Side-chain replacements in a nanobody directed at GFA

The target is GFA, a putative glutathione-dependent formaldehyde-activating enzyme from Betaproteobacteria.

Target sequence: MLTGGCLCGAVRYRFTGTPSRVSYCHCSQCRRFTGAPVFAAALVARETLVVEGEPREYRSSRHGIRQFCGTCGSSLFFAFDTRADQIEILLGTLDDAADVVPTFHGFDAARIPWFDVKDDLPRHAAMP

Starting nanobody, numbered sequentially rather than by an antibody scheme: EVQLVESGGGQVETGGSLRLSCQASGSIDEIDLMAWFRQRPGKEREFVATINIDDDFTTYGSSVKGRFTISRDNAKSTVYLQMNSLKPEDTAVYYCYAFLTYSESWGQGTQVTVSS

This is the structural model for those sequences.
Amino acid sequence: MLTGGCLCGAVRYRFTGTPSRVSYCHCSQCRRFTGAPVFAAALVARETLVVEGEPREYRSSRHGIRQFCGTCGSSLFFAFDTRADQIEILLGTLDDAADVVPTFHGFDAARIPWFDVKDDLPRHAAMP
Amino acid sequence: EVQLVESGGGQVETGGSLRLSCQASGSIDEIDLMAWFRQRPGKEREFVATINIDDDFTTYGSSVKGRFTISRDNAKSTVYLQMNSLKPEDTAVYYCYAFLTYSESWGQGTQVTVSS
């Protein structure tokens, strides 16, 4: 079981099970959502996630919904409304992220040139 | 499935302009975002521009910002790339791209050559 939450504690979560995907995304929307040079998240079954508190939502695209804490602004989740069974948890909001390790880079063609993680992971120009 | 067909490539002199078109067909109502990428000779494919289908929010790569404009028509089936103030380093194969929920489609590419 893994736990996490926003900076101020108004939104907390826990989840069980194994993420089906853990990845970096370098696209512009993801970078603006996090305020960091890269987005990193774990894709989990929504049924395994319990959230306490009420994050705010922003519809960032036709199907994409980004969730964040309305009090402190922490970016927490990303989901597609066409895939109600899945949700991405931003790795930076985990209490302990040591064993939740990305396995590839998405949208590497949009990567900021000065930000280059030193790894041997697969890098996809867009999505794999 | 979505199929993408680019057109409008060709040869132009430095300082000139070209307009690329990308026509999407198939399950186009599933498209979340469309984009242009390019591959310059001897280089990896790189990001050029994106457009969100629902609100037309656009983003650009730093090397093209201010010179290129991505847009789409009201039918939401064709996306354009207006390329102005072209430079020899803009010579590349330009690819249309569509992102669907957790899947993607690529066009076959159209060549743009900018002569000095």

All structures and binding effects described here are computed predictions, not measurements.

The first trial changes the binder's phenylalanine 99 to lysine and threonine 101 to leucine, both in CDR3, and the predicted result is a loss relative to the starting design. Neither sequence settles into a reliable placement on the target, so contacts cannot explain the difference.

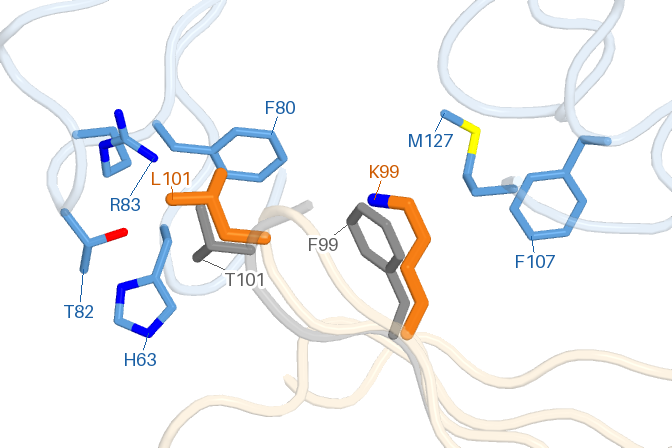
Phenylalanine 99 to lysine and threonine 101 to leucine near target Phe80 and Phe107, with old side chains gray, new ones orange and target residues blue. In every panel, a dashed line is a polar contact in that particular model; the text goes by what most predictions agree on, which may be fewer bonds.

If glutamate 30 is changed to arginine and aspartate 32 to serine, binding is probably compromised. The replacements make CDR1 more positive, but with no credible complex on either side the cause remains open.

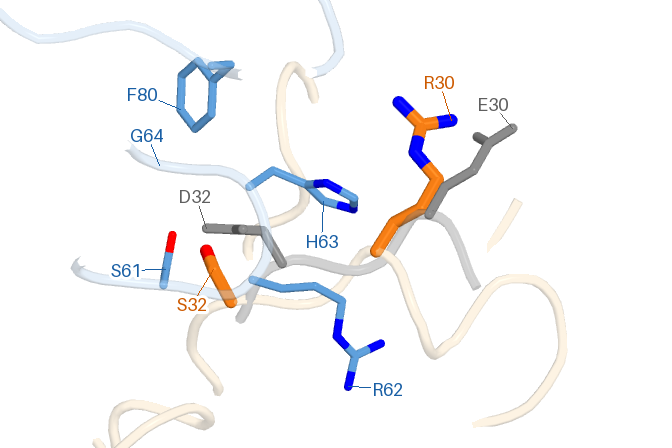
Glutamate 30 to arginine and aspartate 32 to serine near target Ser61, Arg62 and His63.

As a result of changing isoleucine 53 to methionine in CDR2 and threonine 101 to glycine in CDR3, predicted affinity is gained. A well-defined complex now appears, in which the Met53 backbone hydrogen-bonds to target Arg62 and Gly101 grazes target Phe80. Glycine may let CDR3 bend into place, although the two effects cannot be separated. This variant becomes the running best.

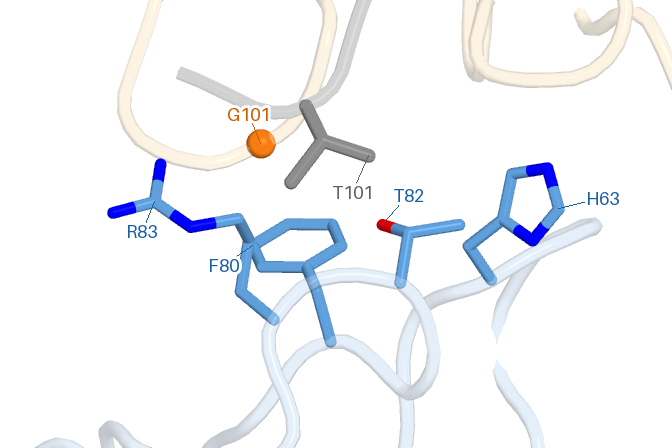
Threonine 101 to glycine near target Phe80 and Arg83.

With glycine 101 changed to leucine and tyrosine 102 to tryptophan, affinity probably sinks far below the running best. Tyr102 previously lies against target Leu43, Phe80, Arg83, Gln86 and Glu88, but the variant has no dependable binding position. Enlarging two neighbors at once may crowd the loop.

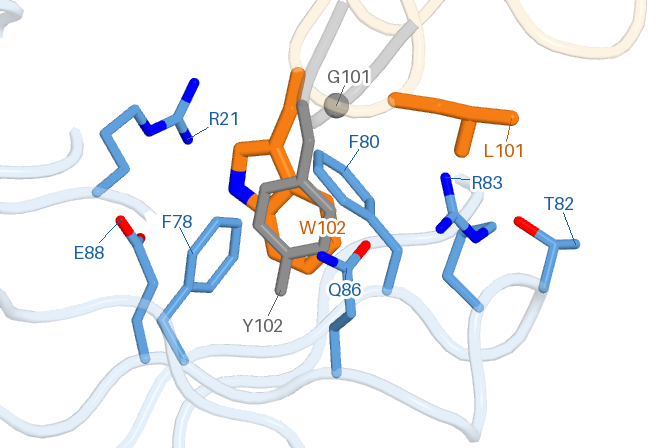
Glycine 101 to leucine and tyrosine 102 to tryptophan near target Arg21, Phe80 and Glu88.

Changing phenylalanine 99 to leucine together with tyrosine 102 to tryptophan is expected to boost affinity. The binder shifts, and Leu99 meets target Pro128 where Phe99 touched Phe80, Phe107 and Met127. The broader ring of Trp102 extends the packing to target Arg21 and Ala79 and hydrogen-bonds to Glu88, though the binder's Asp32 loses its hydrogen bonds. Since tryptophan fits here, Leu101 is the likelier problem in the preceding trial. Both replacements are kept.

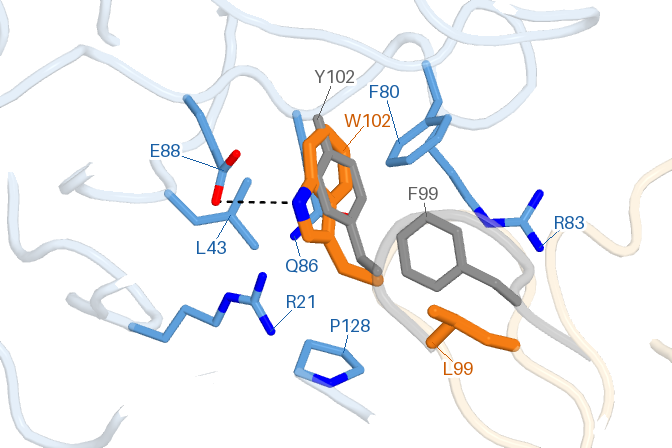
Phenylalanine 99 to leucine and tyrosine 102 to tryptophan near target Phe80, Glu88 and Pro128.

The variant with aspartate 54 changed to glutamate and serine 103 to tyrosine is predicted to bind less tightly than the running best. The longer Glu54 keeps the salt bridge to target Arg62 but loses the hydrogen bond to its backbone, while Tyr103 rests on target Arg83, which serine only brushed. The binder moves again, and its Leu33 and Phe37 leave target Phe107 and Met127, perhaps outweighing the new contacts.

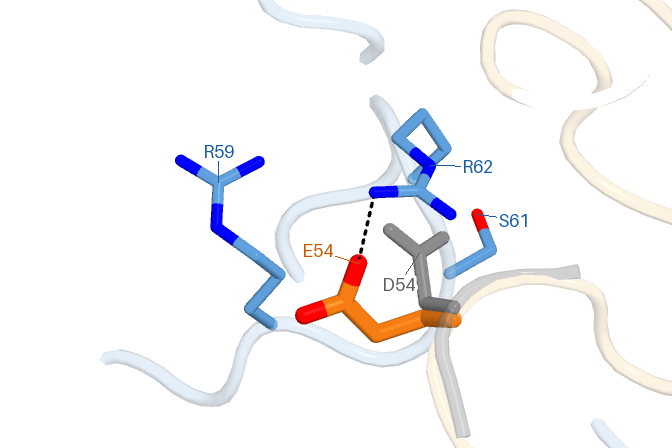
Aspartate 54 to glutamate near target Ser61 and Arg62, with the old binder laid onto the new pose.

For glutamate 30 to leucine with tryptophan 102 to phenylalanine, the computed result is a large loss, and the complex becomes ill-defined. Leucine cannot make Glu30's salt bridge to target Arg83, and the phenylalanine ring cannot make Trp102's hydrogen bond to target Glu88. Either change could be responsible.

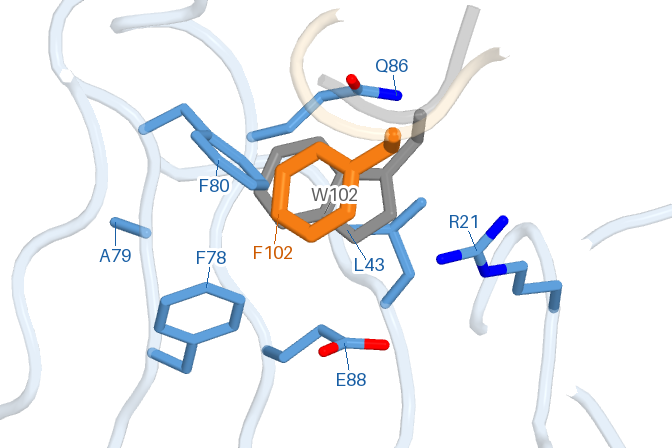
Tryptophan 102 to phenylalanine near target Leu43, Phe80 and Glu88.

If leucine 100 is changed to aspartate and glycine 101 to phenylalanine, binding is probably severely compromised. The Leu100 backbone had hydrogen-bonded to target Arg83, with Gly101 just reaching Phe80 and Arg83; now no trustworthy arrangement emerges. Bulk at 101 is again suspect, although the new charge may contribute.

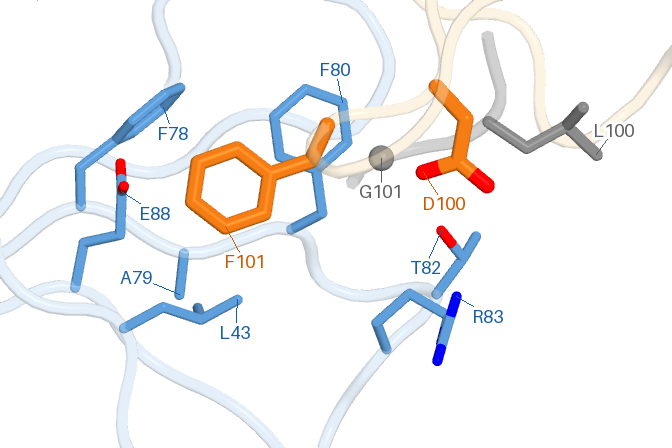
Leucine 100 to aspartate and glycine 101 to phenylalanine near target Phe80 and Arg83.

As a result of changing aspartate 55 to glycine and glutamate 104 to glycine, a great deal of predicted affinity is gained. Position 55, in CDR2, makes no lasting contact in either form. Glu104 only skims target Met127 and Pro128, whereas Gly104 forms a backbone-to-backbone hydrogen bond with Pro128. The binder shifts, and its Asp32 recovers hydrogen bonds to target Ser61, Arg62 and His63. Greater loop freedom or reduced negative charge may allow this seating, and both glycines are carried forward.

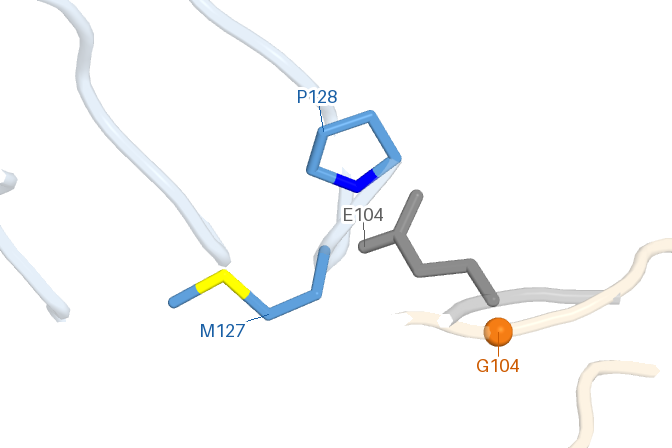
Glutamate 104 to glycine near target Met127 and Pro128, with the old binder laid onto the new pose.

With leucine 100 changed to isoleucine and tryptophan 102 to tyrosine, affinity probably stays level with the running best, which is retained. Either side chain at 100 makes only glancing contact with target Arg83. Tyr102 covers less of the target but trades the Glu88 hydrogen bond for bonds to the Phe80 and Gln86 backbones, which may compensate.

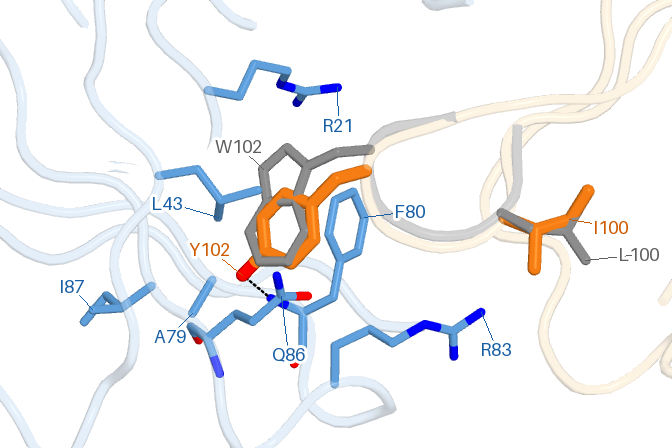
Leucine 100 to isoleucine and tryptophan 102 to tyrosine near target Arg21, Phe80 and Gln86.

Changing glutamate 30 to leucine along with tryptophan 102 to tyrosine is expected to leave affinity about the same. Leu30 exchanges the salt bridge with target Arg83 for packing on Thr82, and Tyr102 behaves as before. The bridge thus seems dispensable here. That casts suspicion on Phe102, which lacks a polar ring group, in the earlier loss, though the surrounding sequence has since changed. The running best stands.

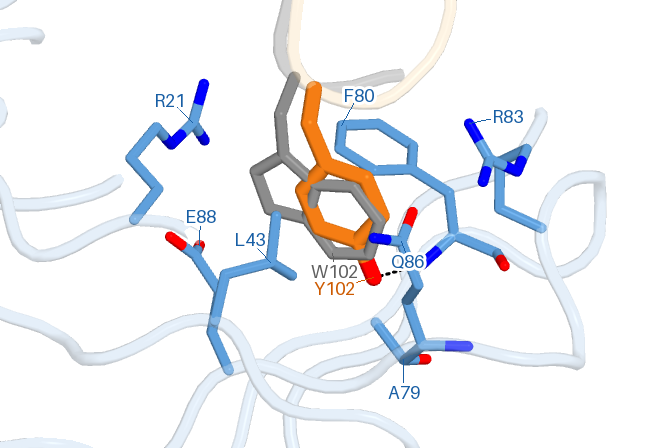
Tryptophan 102 to tyrosine near target Leu43, Phe80 and Glu88.

The variant with aspartate 32 changed to histidine and phenylalanine 57 to threonine is predicted to bind far less tightly. Asp32 hydrogen-bonds to target Ser61 and the backbones of Arg62, His63 and Gly64, a loop well suited to a small carboxylate; His32 retains only packing on target Phe80. In CDR2, Thr57 gives up the contact of Phe57 with the target helix at Gln29 and Arg32. The salt bridge from the binder's Asp54 also disappears.

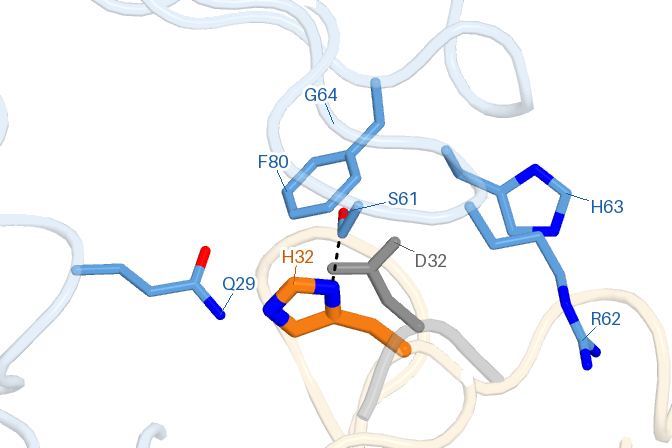
Aspartate 32 to histidine near target Ser61, Arg62, His63 and Gly64.

For isoleucine 28 to threonine in CDR1 with serine 103 to glycine in CDR3, the computed result is a gain, and both are kept. Position 28 still only brushes target Arg62, and position 103 Met127 and Pro128, so their own contacts explain little. Trp102 does acquire a hydrogen bond to target Gln86, possibly because its neighbor is more flexible.

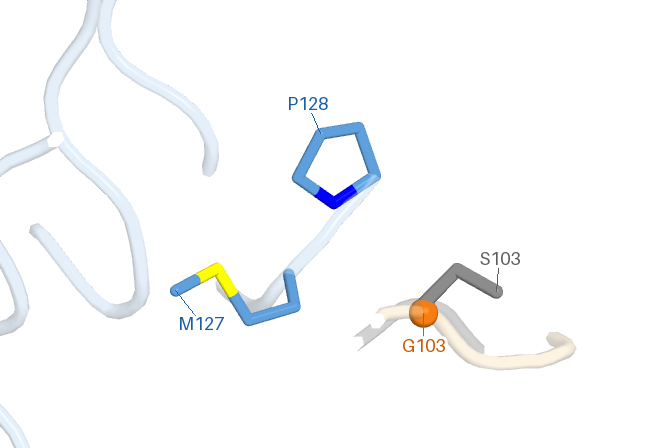
Serine 103 to glycine near target Met127 and Pro128.

If asparagine 52 and glycine 101 are each changed to proline, binding is probably compromised. Pro52 loses the asparagine's hydrogen bonds to target Gln29 and the Ser60 backbone. Pro101 packs more fully on target Phe80 and Arg83 than glycine does, but the backbone bonds from Met53 to target Arg62 and from Trp102 to target Arg21 vanish. The rigid rings may distort their neighbors.

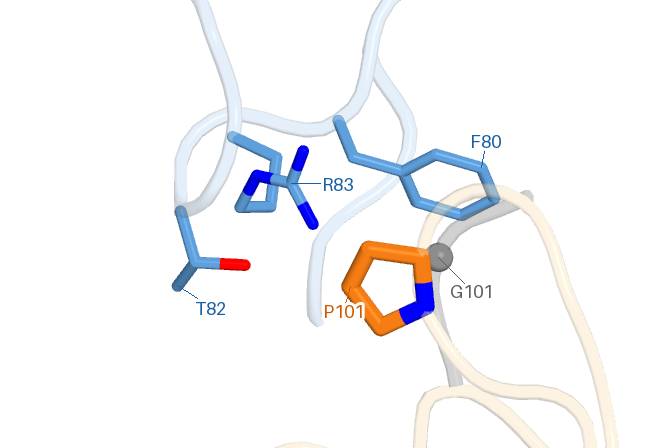
Glycine 101 to proline near target Phe80, Thr82 and Arg83.

As a result of changing phenylalanine 57 to leucine and glycine 103 to tyrosine, much predicted affinity is lost. Leu57, like threonine, fails to hold target Gln29 and Arg32. Tyr103 touches several target residues, including Arg21 and Gln86, only lightly. Meanwhile Trp102 loses its bond to target Gln86, and the salt bridges from the binder's Glu30 and Asp54 break, suggesting a disturbance across the interface.

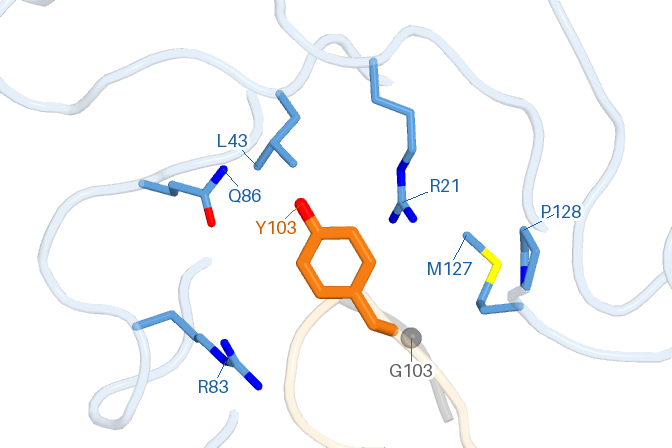
Glycine 103 to tyrosine near target Arg21, Gln86 and Pro128.

The overall best design carries Thr28, Met53, Gly55, Leu99, Gly101, Trp102, Gly103 and Gly104. It has a confidently modelled interface and is predicted to bind far better than the start.

Final sequence: EVQLVESGGGQVETGGSLRLSCQASGSTDEIDLMAWFRQRPGKEREFVATINMDGDFTTYGSSVKGRFTISRDNAKSTVYLQMNSLKPEDTAVYYCYALLGWGGSWGQGTQVTVSS

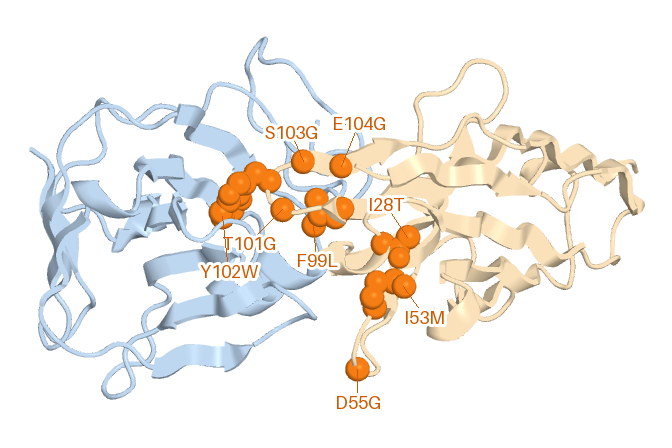
The final complex, with the target pale blue, the binder pale orange and side chains that differ from the start as orange spheres.

The predictions favor an aromatic side chain able to hydrogen-bond, tryptophan or tyrosine, at binder position 102, lying on the target strands around Leu43, Phe80, Gln86 and Glu88. They favor the small polar groups of Asp32, Asn52 and Asp54 against the target loop from Ser60 to Gly64, and the ring of Phe57 against the Gln29 and Arg32 helix. The binder's Phe37, Phe47, Tyr97, Leu99 and Trp106 supply hydrophobic packing around target Phe107, Ala109 and Ala125 to Met127, although only position 99 of these is varied. Glycines at 55, 101, 103 and 104 accompany the predicted gains, while positions 30 and 100 appear more tolerant.

The predictions disfavor bulk at 101 or 103, proline at 52 or 101, phenylalanine at 102, removal of the carboxylate at 32 and loss of the ring at 57. Because every trial pairs two replacements, each of these preferences is an inference.